How do you grip a protein surface that mixes greasy side chains, charged groups and the bare backbone of a β-strand? Each asks for different chemistry, and a binder has to supply it all in a small space. That is the problem posed by this site on the co-chaperonin GroES from Wolinella succinogenes.

The target sequence: MNFKPLGQRVLVERLEEDTKTASGIIIPDNAKEKPLMGTVKALSEEVAKEGLLKAGSQVVFAKYSGTDVKLEGKEYLILKVEDLLGTIE

The starting minibinder, 90 residues long: SRYASYRRFMDYLPELLEIVASELRRRKRIREILRRLGYGYGRERERGNRMRFLFRGHSRVVDIPEDVSEEELRRILVRGFMEVMRLANQ

The predicted pose of the binder on its target:
């Protein structure tokens, strides 16, 4: 995918609610997940130069923030940096 | 304004608390499952979880203990946000 946000924006994929772990082990419980977390997939050059975020950052953001966009059949969220509360590392 | 930013954070705090607590529980369950399956776990578990607050180009990292109570987590999150907001204002 070749999408690059402009200005103070990042492209975020919301955290999927599934049973798979980061290590690939299947967890039988259905972890309920609200759409307030996601993974940064792309950053504007301006945001990248600030050094606080990178592709792969797991971000927490305010409910109802951002603009939904569909790219190559997959749902993403364009967020302004000001709407991010932080990252979980 | 500083007051408006604080009010917005406080309005979202109950939901933020739930989201962060849920993620920490998920991470803890994964670590426990891996341990029961015999996977090496030691060094990753020792670091715990960290959250980085962002505000107007500033950031502040807080450490979150693995077995934190909901009340303690609330205090940690509020303190972290207050700290980053203070940094952004000087």
């Amino acid at each position: 995918m070749n999408f690059k946000p402009l200005g103070q924006r990042v492209l975020v994929e919301r955290l999927e609610e599934d049973t798979k772990t980061a290590s690939g082990i299947i967890i039988p419980d259905n972890a309920k997940e609200k759409p307030l977390m996601g993974t940064v997939k792309a950053l504007s050059e301006e945001v990248a130069k600030e050094g606080l975020l990178k592709a792969g950052s797991q971000v927490v953001f305010a409910k109802y923030s951002g603009t939904d966009v569909k790219l190559e059949g997959k749902e993403y969220l364009i967020l302004k940096v000001e709407d991010l509360l932080g990252t979980i590392e | 304004s500083r007051y408006a930013s604080y009010r917005r954070f406080m309005d979202y705090l109950p939901e933020l608390l739930e989201i962060v607590a849920s993620e920490l529980r998920r991470r803890k369950r994964i670590r426990e499952i891996l341990r029961r399956l015999g996977y090496g776990y030691g060094r990753e578990r020792e670091r715990g979880n960290r959250m980085r607050f962002l505000f107007r180009g500033h950031s502040r990292v807080v450490d979150i203990p693995e077995d934190v109570s909901e009340e303690e987590l609330r205090r940690i999150l509020v303190r972290g946000f207050m700290e980053v907001m203070r940094l952004a204002n000087q």

The binder lays its first helix across the target and pairs its first strand with the target's backbone. Each design makes one replacement in the current lead, the best binder so far, and is judged against it. All structures and binding outcomes here are computed, not measured.

## Tyrosine at position 52

Does p.Arg52Tyr sacrifice binding strength? Yes, predicted strength falls sharply. On the binder's first strand, Arg52 pairs backbones with target Thr87 and forms a salt bridge with target Glu89. Tyrosine yields no reliable bound structure, so lost charge and awkward bulk are only plausible causes.

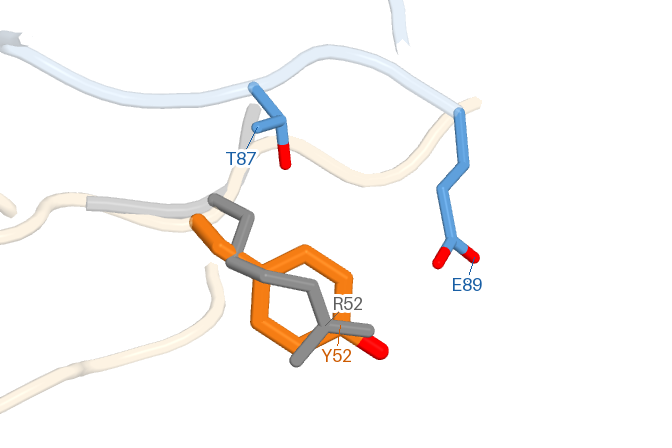
p.Arg52Tyr beside target Thr87 and Glu89, with the old side chain gray, the new one orange and target residues blue. Here and below, any dashes link polar atoms that lie close in one sampled model; the text counts only contacts that most of the models share.

## Leucine at position 59

What verdict would you give p.Ser59Leu? Unfavourable; predicted binding goes far down. Ser59, on the binder's second strand, only grazes target Leu52. With leucine, the binder cannot be placed confidently, perhaps because there is little room here.

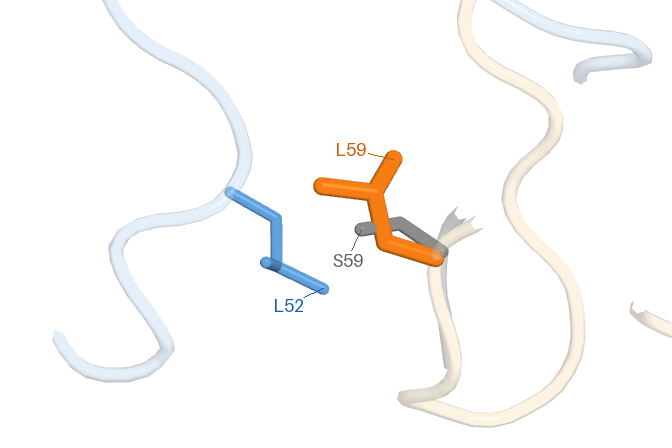
p.Ser59Leu beside target Leu52.

## Serine at position 12

Does p.Tyr12Ser weaken or strengthen the association? It is predicted to strengthen it, and this design becomes the current lead. Tyr12, on the binder's helix, rests against target Ala62, whereas serine just brushes target Ala62, Lys63 and Leu85. Binder Leu16 gains contact with target Val60, suggesting that removing the ring lets the helix settle better.

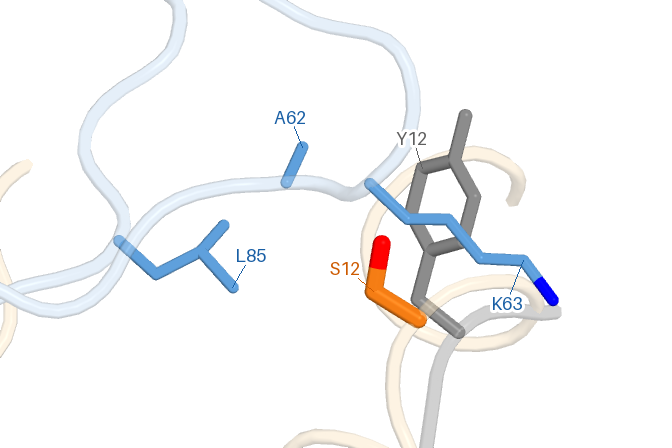
p.Tyr12Ser among target Ala62, Lys63 and Leu85.

## Lysine at position 52

Is p.Arg52Lys positive, negative or null for affinity? Negative, by the prediction. Lysine keeps the backbone pairing with target Thr87 and the salt bridge to target Glu89, and adds a hydrogen bond to the backbone of target Leu52. However, binder Glu15 loses its salt bridge to target Lys63, which may outweigh that gain.

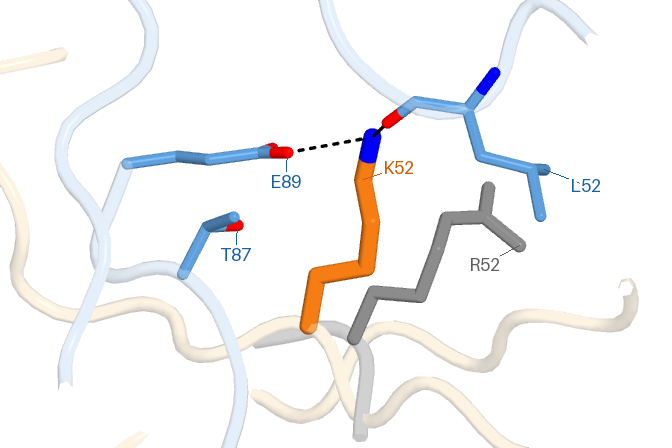
p.Arg52Lys with target Leu52, Thr87 and Glu89.

## Arginine at position 59

Does p.Ser59Arg improve recognition of the target? No, modelled recognition is far worse. Serine's light touch on target Leu52 gives way to a complex too uncertain to interpret. Since greasy leucine and charged arginine both fare badly, size is the likelier problem.

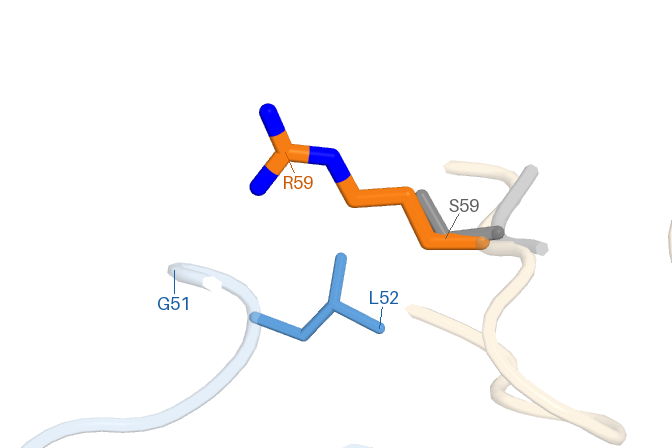
p.Ser59Arg near target Gly51 and Leu52.

## Lysine at position 50

Does p.Arg50Lys cost binding strength? Yes, computed strength drops. This strand position still pairs with the backbone of target Glu89, but loses its salt bridge to that residue, perhaps because lysine has less reach. Binder Arg8 also loses its salt bridge to target Asp83, and binder Glu23 its hydrogen bond to target Gln58.

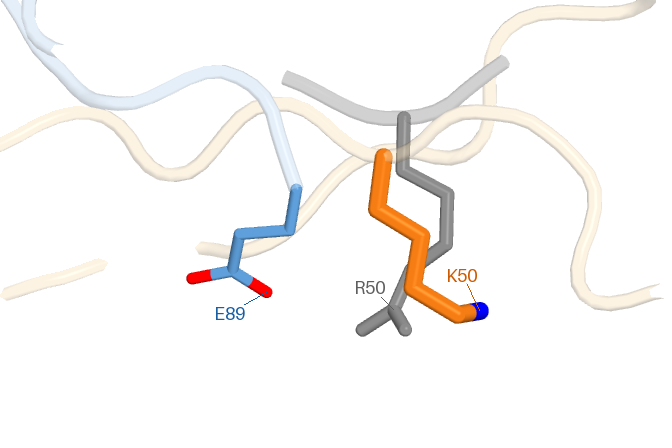
p.Arg50Lys beside target Glu89.

## Isoleucine at position 51

What is your verdict on p.Met51Ile? Neutral; predicted binding is about flat, and methionine stays. On the binder's first strand, methionine skims target Val60 and Thr87, while isoleucine skims target Thr87 and Ile88. Binder Leu16, Ile19 and Glu23 lose some packing, apparently at little net cost.

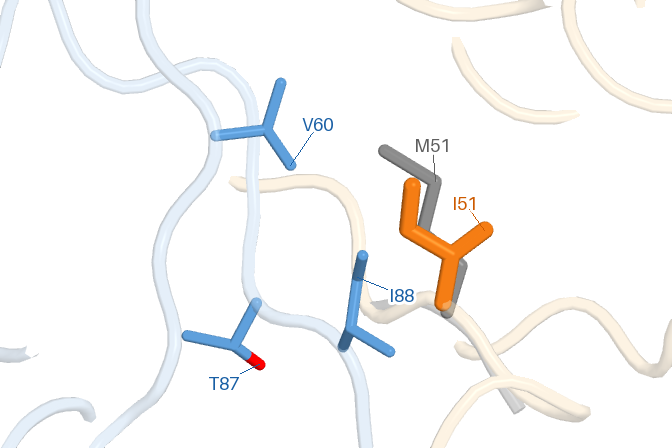
p.Met51Ile with target Val60, Thr87 and Ile88.

## Isoleucine at position 49

Does p.Asn49Ile loosen or tighten the association? It tightens the modelled association and joins Ser12 in the current lead. Asparagine has no lasting target contact, while isoleucine lightly meets target Ile88. Binder Arg50 now packs against target Glu89, and binder Met51 against target Ile88, although the helix gives up some contacts. β-branched residues favor strands, so isoleucine may work by steadying this one.

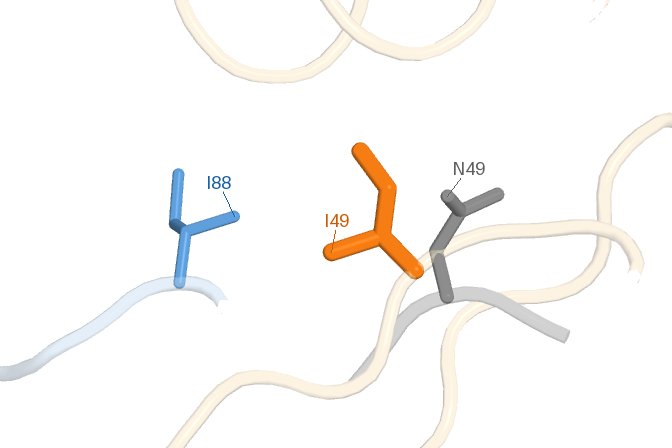
p.Asn49Ile beside target Ile88.

## Tyrosine at position 54

Would you rate p.Leu54Tyr positive, negative or null for affinity? Strongly negative, as computed. Binder Leu54 nestles against target Leu52, Leu53 and Gly86 and pairs backbones with target Leu85. Tyrosine still contacts target Leu52 and Leu53 and hydrogen-bonds to the former's backbone, but the pairing with target Leu85 disappears. The binder shifts and its helix contacts rearrange, suggesting that the ring does not fit leucine's place.

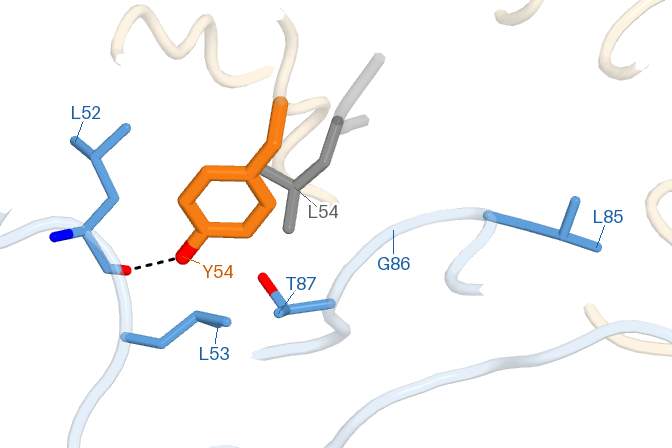
p.Leu54Tyr among target Leu52, Leu53, Leu85, Gly86 and Thr87.

## Alanine at position 8

Does p.Arg8Ala confer better recognition? No, predicted recognition worsens. Arg8, on the binder's helix, forms a salt bridge with target Asp83. Short, uncharged alanine makes no persistent contact, so the missing charge pair probably explains the decline.

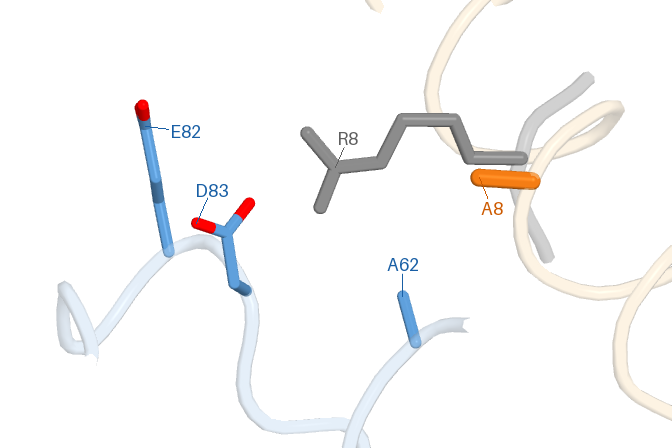
p.Arg8Ala near target Ala62, Glu82 and Asp83.

## Tyrosine at position 12

Does p.Ser12Tyr sacrifice binding strength? Yes, it is expected to. In the current lead, Ser12 hydrogen-bonds to the backbone of target Lys63. Tyrosine trades that bond for contact with target Ala62, while binder Phe9, Glu15 and Leu16 lose their packing against target Leu85, Leu36 and Val60, respectively. Again, the ring seems to disturb its neighbours.

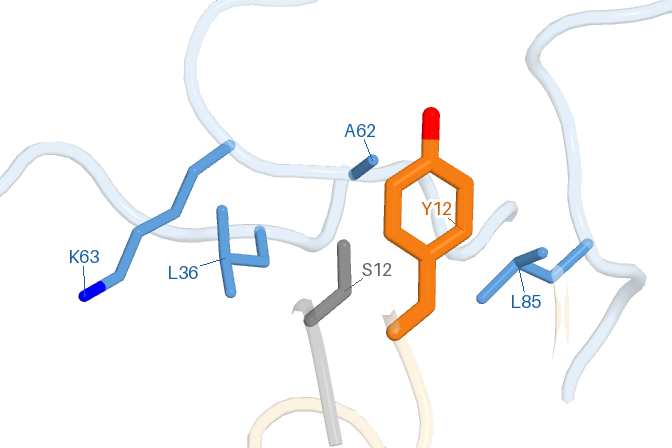
p.Ser12Tyr with target Leu36, Ala62, Lys63 and Leu85.

## Tryptophan at position 8

What verdict does p.Arg8Trp earn? Unfavourable; computed binding goes down. Tryptophan lies against target Ala62 and Leu85 but forfeits the salt bridge to target Asp83. The helix gains contacts with target Lys34 and Pro35 and loses others, including the hydrogen bond from binder Ser12. The new packing apparently cannot repay those losses.

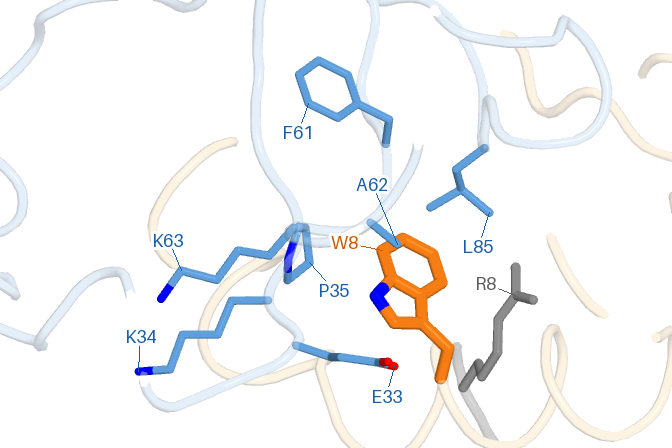
p.Arg8Trp, with the old binder overlaid on the new pose, near target Lys34, Pro35, Ala62, Lys63 and Leu85.

## Glutamine at position 23

Does p.Glu23Gln weaken or strengthen the association? It strengthens it in the prediction, and is carried into the current lead. Binder Glu23 has no stable target contact at this stage, whereas glutamine packs against target Met37. A neutral amide is probably easier to hold beside that greasy side chain than a charged carboxylate. The gain comes despite binder Met51 easing off target Ile88.

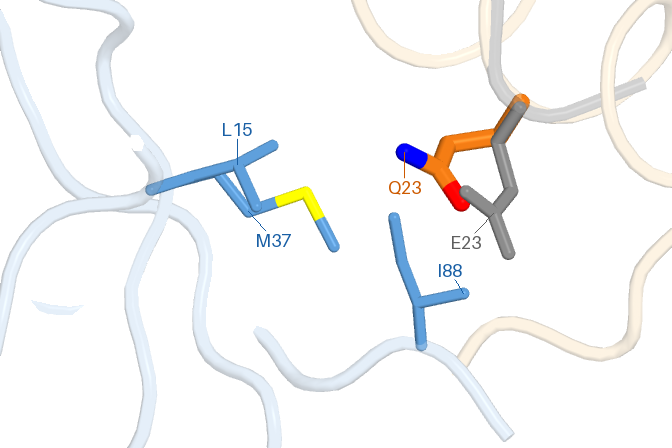
p.Glu23Gln with target Leu15, Met37 and Ile88.

## Asparagine at position 49

Is p.Ile49Asn positive, negative or null for affinity? Negative, with a large predicted loss. A faint contact with target Ile88 becomes a faint one with target Glu89, which hardly explains such a fall. The result does fit the idea that isoleucine supports the binder's strand.

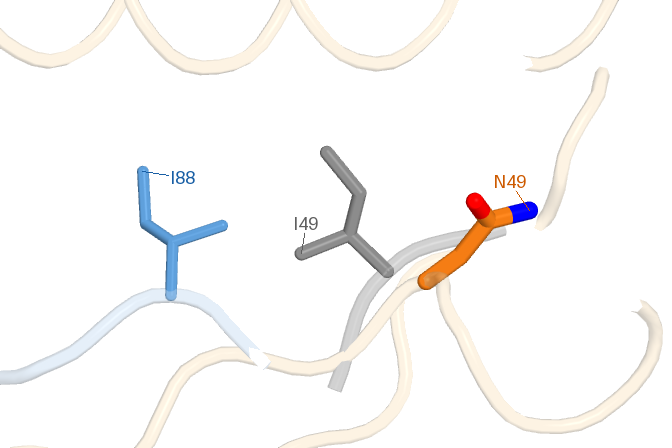
p.Ile49Asn beside target Ile88.

## Glutamate at position 8

Does p.Arg8Glu improve recognition? No, modelled recognition declines. Arginine leans on target Ala62 and forms its salt bridge with target Asp83, but glutamate finds no regular partner, and binder Ser12 loses its hydrogen bond to target Lys63. Like charges may repel here, though the loss shared with alanine and tryptophan is the salt bridge.

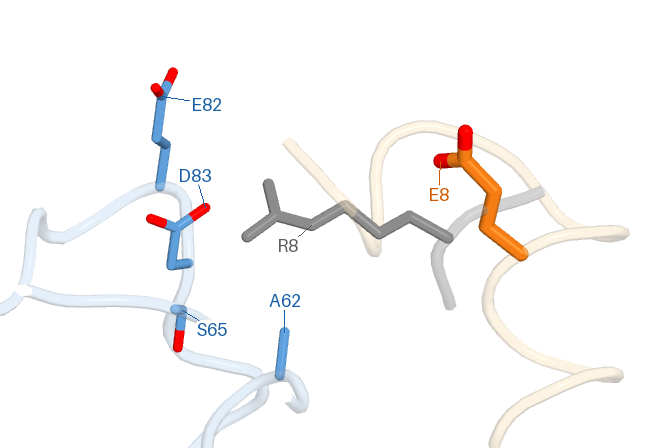
p.Arg8Glu near target Ala62, Ser65, Glu82 and Asp83.

## Leucine at position 51

Does p.Met51Leu give up binding strength? No, predicted strength is roughly preserved, and the current lead stands. Both side chains only brush target Val60, Thr87 and Ile88, with leucine also grazing target Gly86. Such loose contact may explain why similar hydrophobic residues serve about equally well.

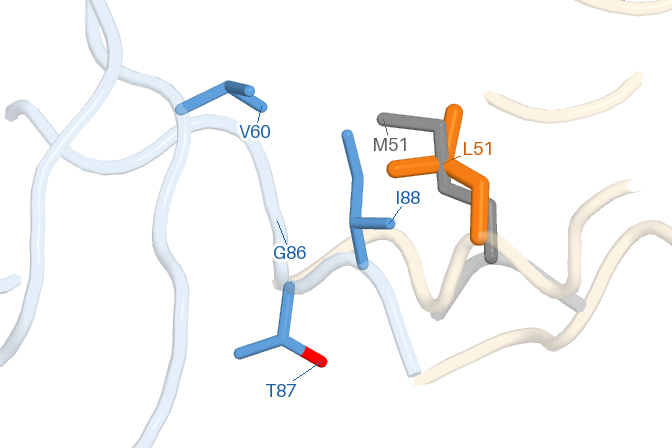
p.Met51Leu with target Val60, Gly86, Thr87 and Ile88.

## What this target wants

The best design carries p.Tyr12Ser, p.Glu23Gln and p.Asn49Ile. It is predicted to bind far better than the start, with a confidently modelled interface.

Its sequence: SRYASYRRFMDSLPELLEIVASQLRRRKRIREILRRLGYGYGRERERGIRMRFLFRGHSRVVDIPEDVSEEELRRILVRGFMEVMRLANQ

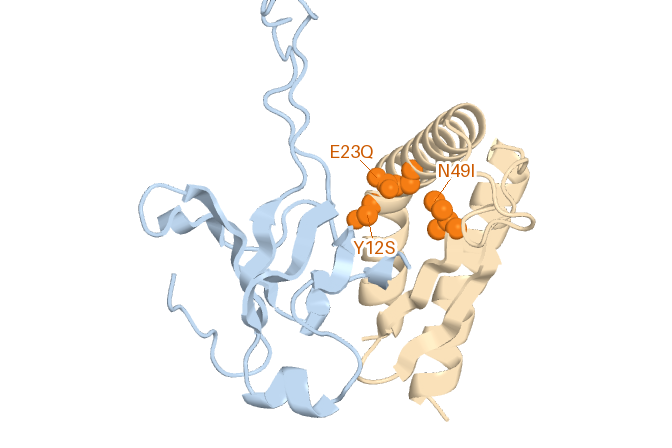
The whole final complex, with the target pale blue, the binder pale orange and side chains that differ from the start as orange spheres.

Along the binder's helix, the predictions favor arginine at 8 to pair with target Asp83, a small serine at 12 to bond with the backbone of target Lys63, and neutral glutamine at 23 against target Met37. Between them, binder Glu15 forms a salt bridge with target Lys63, while binder Leu16 and Ile19 together cover target Leu36, Met37 and Val60. No design varies those intervening positions.

Along the binder's first strand, Arg50, Arg52 and Leu54 pair with the backbone of target Glu89, Thr87 and Leu85. Arginine is preferred to lysine at 50 and 52, even though the final model shows only their backbone bonds. Leucine suits the hydrophobic patch facing 54, isoleucine is favored at 49 despite its slight contact, and 51 accepts methionine, isoleucine or leucine.

The predictions argue against losing the positive charge at 8, placing tyrosine at 12, 52 or 54, and swapping the small serine at 59 for a bulky side chain.